Interviewer: The surface this binder covers is a largely nonpolar patch on thioredoxin from Deinococcus, made of loops with helix at their edges. The binder is a nanobody, numbered sequentially along its chain.

The target sequence is: MNMHRLNDITFAAGVAEGYTLVDFWAPWCAPCRLIGPVLEELAREYQGRISVAKLNVDESAATALRYRAMSLPTLILFKDGEPVRTTVGAQPKRNLKAMLDSELAQDAD

The starting binder is: QVQLVESGGGLVQPGRSLRLSCAASGYPVFLFVMAWYRQAPGKQRELVASIFFSGSTNYADSVKGRFTISRDNGKNTVYLQMNSLKPEDTAVYYCNVLGSDYWGQGTQVTVSS

How do they meet?

Designer: The binder's CDR1 loop pairs its backbone with the target's, Leu31 to Leu72 and Val33 to Met70. In CDR2, Phe53 lies against the target's Trp28, Val57 and the stretch from Met70 to Leu72. In CDR3, Val97 and Leu98 also touch Met70. All the structures and binding effects here are computed, and would need experiments to confirm them.

Interviewer: We compare each candidate with the template, the best design so far. Would changing phenylalanine 52 to arginine give a firmer hold?

Designer: No, a far weaker one is predicted. Phe52 rests on the target's helical Ala61 and Leu65, and with arginine no reliable bound arrangement emerges. A charged group probably suits that nonpolar spot poorly.

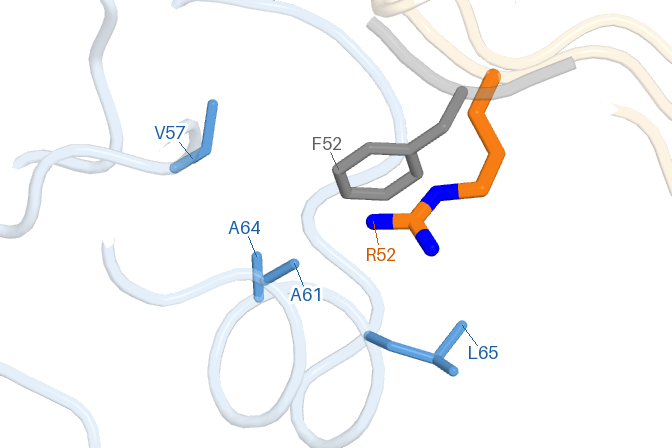
Phenylalanine 52 to arginine near the target's Val57, Ala61, Ala64 and Leu65, with the old side chain gray, the new one orange and target residues blue. Throughout, dashed lines are the polar contacts of just the one model drawn; only those that persist from model to model count as bonds in the text.

Interviewer: What happens to binding with glycine 99 to tyrosine?

Designer: Predicted binding rises sharply. Glycine offers only a backbone hydrogen bond to the target's Arg68. Tyrosine trades that for packing against Arg68 and Met70, plausibly covering surface that glycine leaves bare. CDR1 gains too: Tyr27 hydrogen-bonds to the target's Leu72 backbone, and Leu31 reaches Trp28. This becomes the template.

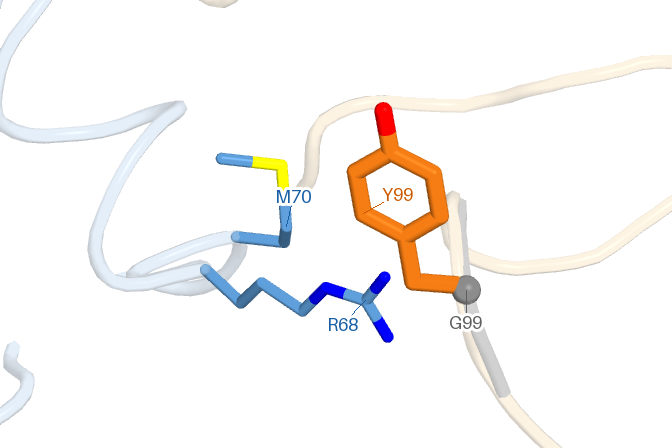
Glycine 99 to tyrosine, with the target's Arg68 and Met70.

Interviewer: How do you rate tyrosine 27 to phenylalanine together with phenylalanine 32 to valine?

Designer: Strongly negative for predicted affinity, and the binder's placement becomes uncertain. Position 27 loses the hydroxyl that bonds to the target's Leu72, and position 32 loses the ring lying on Ser71. Either could matter, and this pair cannot separate them.

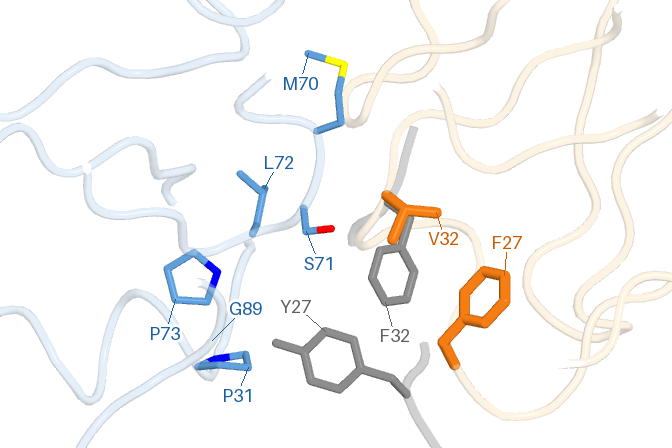
Tyrosine 27 to phenylalanine and phenylalanine 32 to valine, near the target's Pro31, Ser71, Leu72 and Pro73.

Interviewer: What's the verdict on valine 33 to phenylalanine?

Designer: Unfavourable, with much weaker modelled binding. Position 33 keeps its backbone bond and packing with the target's Met70, but its neighbours shift. Tyr99 moves from Met70 to Leu65, Phe52 from Leu65 to Val57, and Leu31 leaves Trp28. The ring seems too bulky for this space.

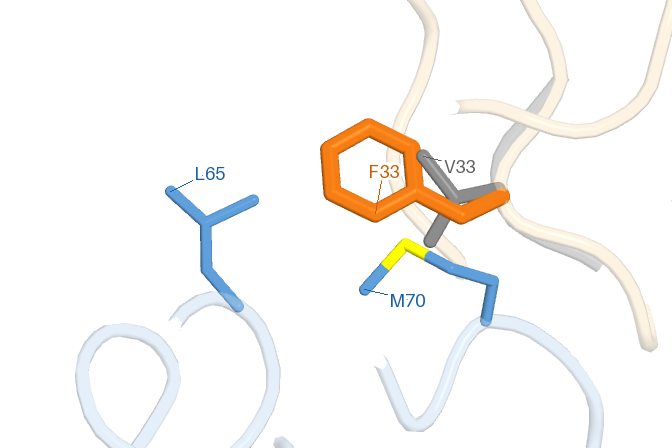
Valine 33 to phenylalanine, with the target's Leu65 and Met70.

Interviewer: Does binding get worse or better with leucine 31 to serine plus phenylalanine 32 to leucine?

Designer: Far worse, by prediction. Leu31 covers the target's Trp28, Cys29 and Pro31, whereas serine only bonds and packs with Leu72. Leu32 still touches Ser71, and the binder's Tyr27 now leans on Leu72, but Phe30 comes off Trp28. I suspect the lost nonpolar cover, though both changes could contribute.

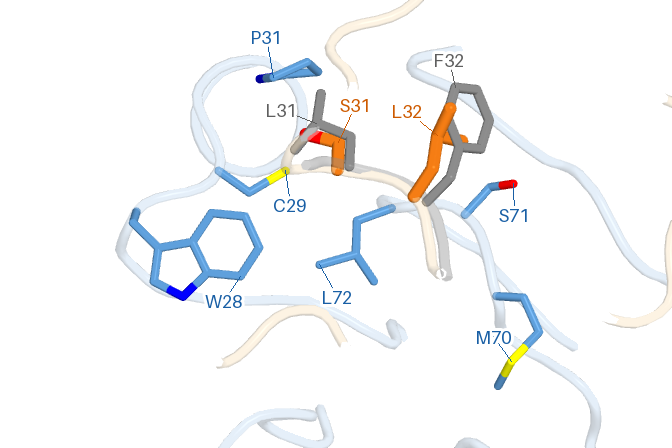
Leucine 31 to serine and phenylalanine 32 to leucine, with the target's Trp28, Cys29, Pro31, Ser71 and Leu72.

Interviewer: Would leucine 98 to phenylalanine hold the target more firmly?

Designer: No, much less firmly in the prediction. The ring keeps leucine's contact with the target's Met70 and adds Leu65, so the contacts don't explain the drop. Touching more residues need not mean fitting better.

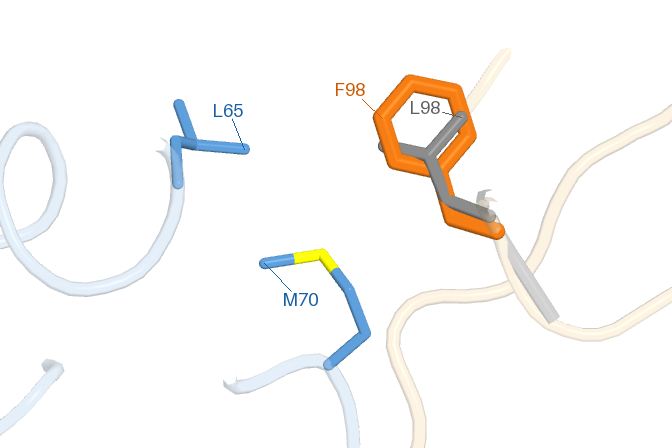
Leucine 98 to phenylalanine, with the target's Leu65 and Met70.

Interviewer: What does leucine 31 to isoleucine do to binding?

Designer: It is expected to go down. The backbone bond to the target's Leu72 survives, but packing on Trp28, Cys29 and Pro31 disappears, as does the hydrogen bond from the binder's Tyr27. Isoleucine is the same size but branches nearer the backbone, so shape appears to count here.

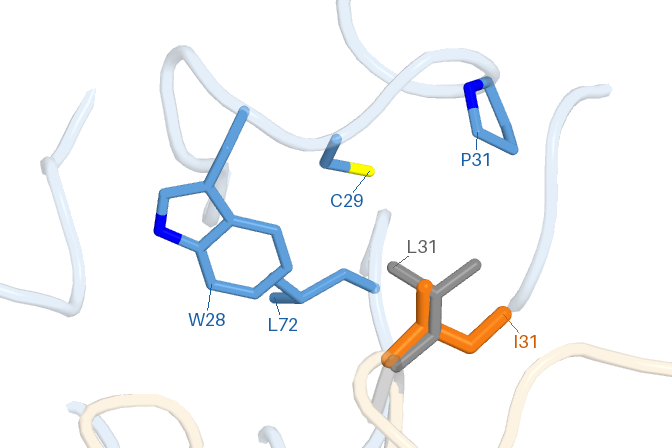
Leucine 31 to isoleucine, with the target's Trp28, Cys29, Pro31 and Leu72.

Interviewer: Rate serine 54 to asparagine combined with tyrosine 99 to arginine.

Designer: Heavily negative, as computed. Either residue at 54 only grazes the target's Asp58. Arg99 bonds to the Leu65 backbone and still lies against Arg68, but lacks tyrosine's contact with Met70. That loss and the neighbouring positive charges are plausible causes, though neither change is isolated.

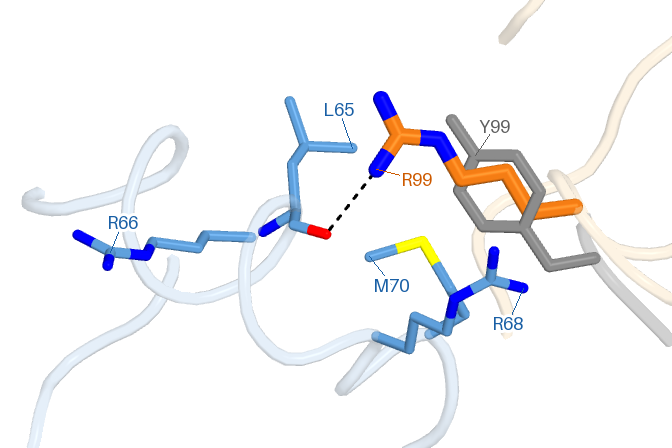
Tyrosine 99 to arginine, with the target's Leu65, Arg66, Arg68 and Met70.

Interviewer: And your verdict on tyrosine 27 to leucine?

Designer: Unfavourable, with a large predicted loss. Tyrosine bonds to the target's Leu72 backbone, while leucine finds no lasting contact, and the binder's Val97 slips off Met70. Reach and a hydrogen-bonding tip probably matter here, which also fits the earlier pair containing Phe27.

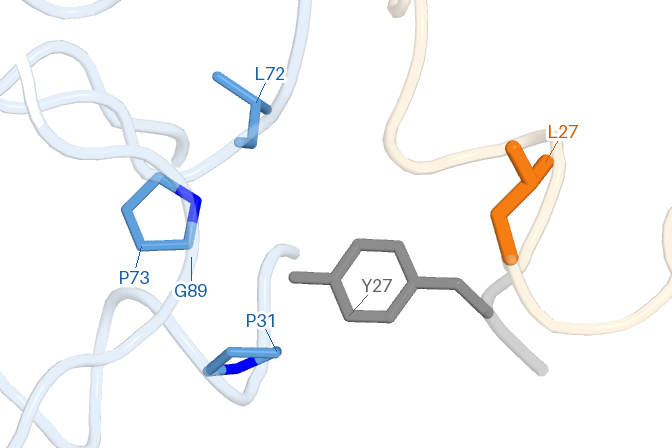
Tyrosine 27 to leucine, with the target's Pro31, Leu72, Pro73 and Gly89.

Interviewer: Is binding worse or better with tyrosine 99 to phenylalanine?

Designer: Most likely neither, according to the prediction. Phenylalanine lies on the target's Arg68 and Met70 as tyrosine does, although the binder's Leu31 loses Trp28. That suggests the ring does the work at 99 and the hydroxyl is dispensable. The template keeps tyrosine.

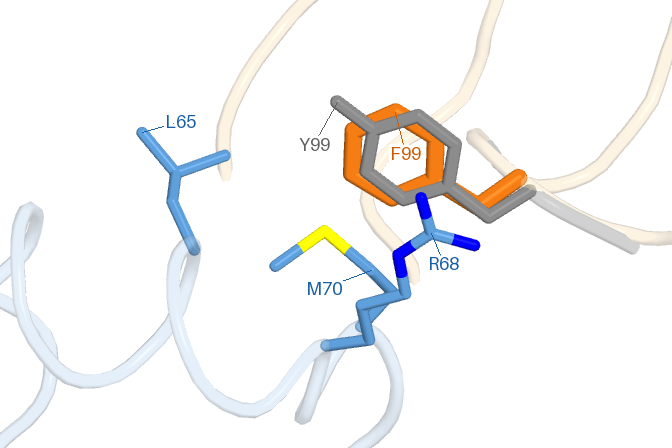
Tyrosine 99 to phenylalanine, with the target's Leu65, Arg68 and Met70.

Interviewer: Would valine 33 to alanine tighten the grip?

Designer: No, the modelled grip is far looser. Alanine retains the backbone bond and some packing with the target's Met70, but the binder's Tyr99 loses that methionine, as it does with Phe33. Valine may be the size that keeps this cluster together.

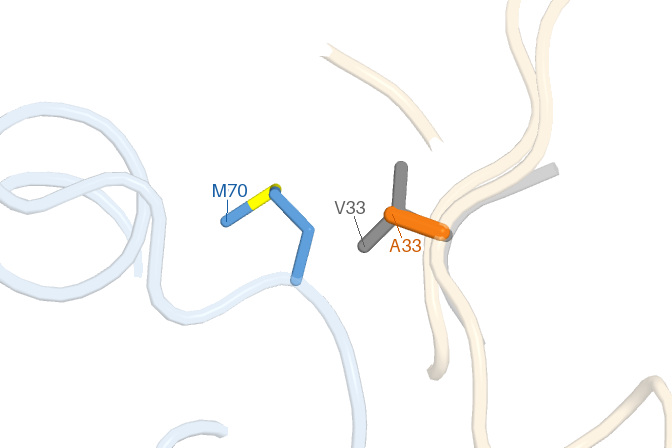
Valine 33 to alanine, with the target's Met70.

Interviewer: What happens with leucine 98 to glutamate?

Designer: Predicted binding falls steeply, and no dependable complex is found. Leucine sits against the target's Met70, where a carboxylate would probably shed water without gaining a partner. Since phenylalanine also fares badly, the position seems to need leucine's shape as well as its nonpolar character.

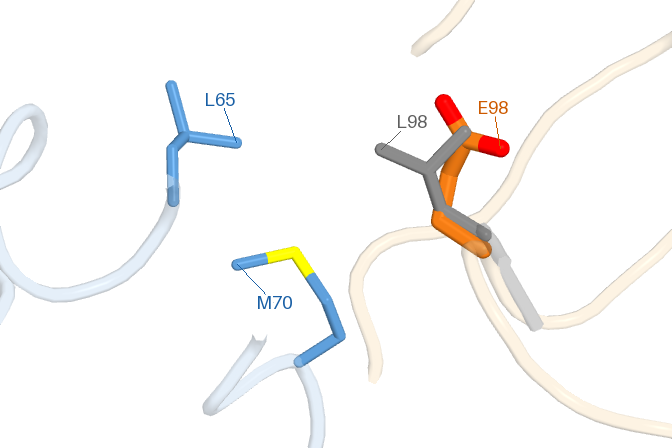
Leucine 98 to glutamate, with the target's Leu65 and Met70.

Interviewer: Is phenylalanine 32 to glutamine positive, negative or null for affinity?

Designer: Positive, the prediction says. Phenylalanine simply rests on the target's Ser71, while glutamine keeps that contact and adds a hydrogen bond. An amide plausibly suits this small polar residue better than a ring does, and neither the valine nor the leucine tried earlier could offer such a bond. Gln32 joins Tyr99 in the template.

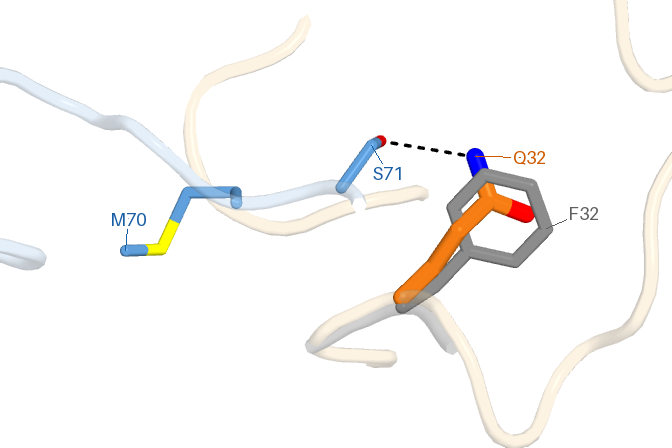
Phenylalanine 32 to glutamine, with the target's Met70 and Ser71.

Interviewer: What's the verdict on valine 33 to isoleucine?

Designer: Unfavourable, with weaker computed binding. Isoleucine makes the same bond and packing with the target's Met70, yet the binder's Val97 loses its contact there. Smaller and larger replacements all disturb a neighbour on Met70, which suggests a closely fitted space.

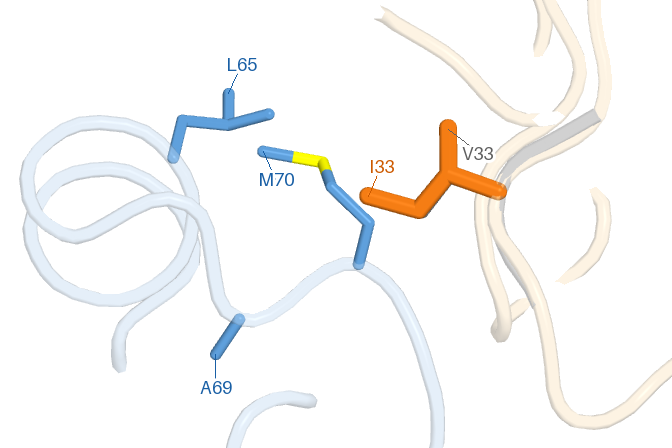
Valine 33 to isoleucine, with the target's Leu65, Ala69 and Met70.

Interviewer: Can you tell me which way binding moves with phenylalanine 52 to tyrosine plus serine 54 to asparagine?

Designer: It improves, as modelled. Tyr52 stays on the target's Ala61, exchanges Leu65 for Val57, and hydrogen-bonds to the Val57 backbone. Unlike arginine, it supplies a polar tip while keeping an uncharged ring. Asn54 only brushes Asp58, as serine does. The contacts point toward tyrosine, but the gain belongs to the pair, and both enter the template.

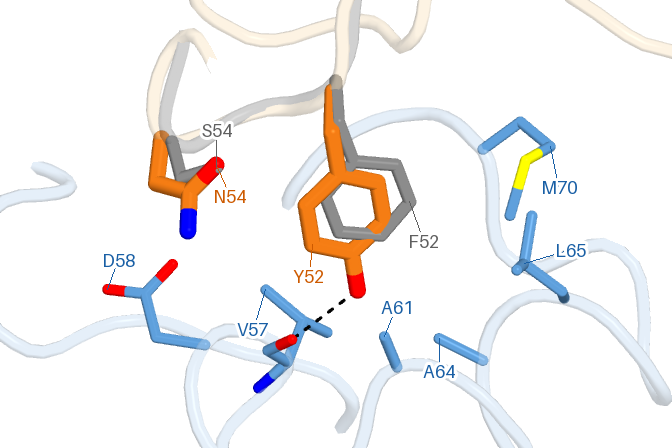
Phenylalanine 52 to tyrosine and serine 54 to asparagine, with the target's Val57, Asp58, Ala61 and Leu65.

Interviewer: Would the binder hold on more firmly with asparagine 54 to aspartate?

Designer: No, it is predicted to hold less firmly, even though its Tyr52 picks up the target's Leu65. Position 54 still hardly meets Asp58, but both now carry negative charges, and repulsion can act without close contact. That is a plausible explanation.

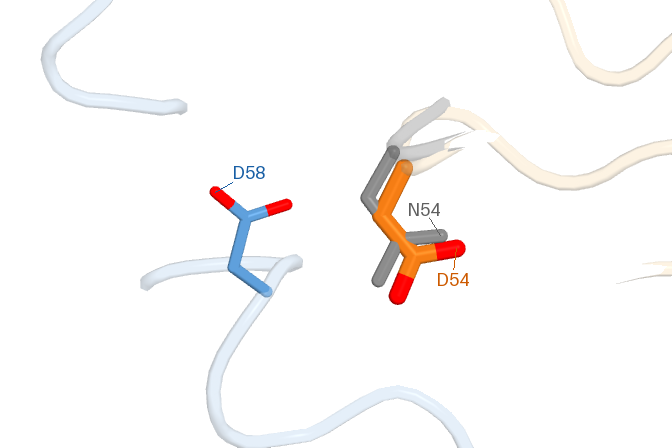
Asparagine 54 to aspartate, with the target's Asp58.

Interviewer: What happens with leucine 31 to serine on its own?

Designer: Expected binding drops a long way. Serine keeps the backbone bond to the target's Leu72 but gives up packing on Trp28, Cys29, Pro31 and Leu72. The binder's Gln32 also loses its bond to Ser71. Tyr27 gains contact with Leu72 and Tyr52 with Leu65, without making up the difference. So on this template, serine alone is enough for a large loss.

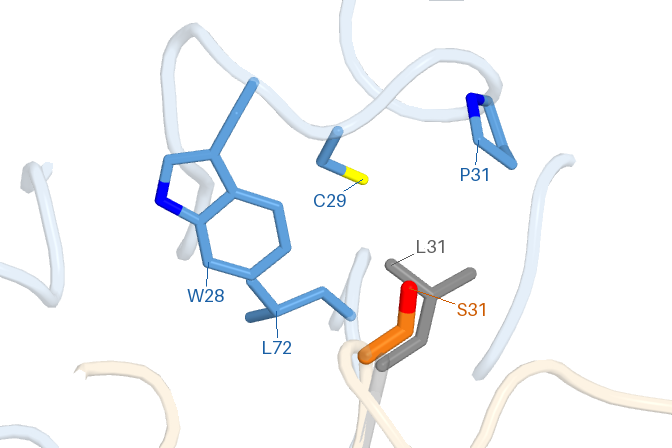
Leucine 31 to serine, with the target's Trp28, Cys29, Pro31 and Leu72.

Interviewer: How do you rate phenylalanine 30 to isoleucine?

Designer: Null, most likely, with predicted affinity about the same. Both side chains lie against the target's Trp28, so nonpolar contact seems sufficient, with or without a ring. The template keeps phenylalanine.

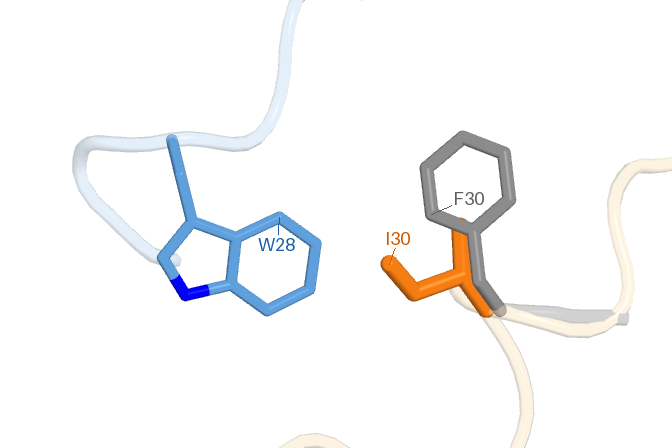
Phenylalanine 30 to isoleucine, with the target's Trp28.

Interviewer: Which design comes out best overall?

Designer: The one carrying glycine 99 to tyrosine, phenylalanine 32 to glutamine, phenylalanine 52 to tyrosine and serine 54 to asparagine. It is predicted to bind far better than the start, with a confidently modelled interface.

Its sequence is: QVQLVESGGGLVQPGRSLRLSCAASGYPVFLQVMAWYRQAPGKQRELVASIYFNGSTNYADSVKGRFTISRDNGKNTVYLQMNSLKPEDTAVYYCNVLYSDYWGQGTQVTVSS

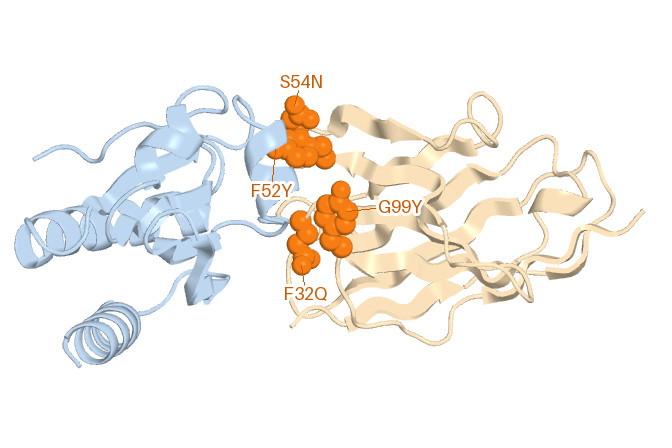
The whole final complex, with the target pale blue, the binder pale orange and side chains that differ from the start as orange spheres.

Interviewer: So what does this target want from a binder?

Designer: The predictions favour a closely fitted nonpolar core around the target's Met70: valine at binder position 33, leucine at 98 and an aromatic ring at 99 that also covers Arg68. Phe53 and Val97 contribute contacts there but are never varied. At the target's Trp28, Cys29 and Pro31, they favour leucine at binder position 31, while 30 accepts phenylalanine or isoleucine. Positions 31 and 33 also supply the backbone pairing.

Around that core, they favour uncharged hydrogen-bonding side chains: Tyr27 to the target's Leu72 backbone, Gln32 to Ser71, and Tyr52, tested only alongside Asn54, to the Val57 backbone. They argue against arginine at 52 and probably at 99, acidic residues at 54 and 98, removing the tyrosine at 27, and altering side-chain size or branching at 31, 33 and 98.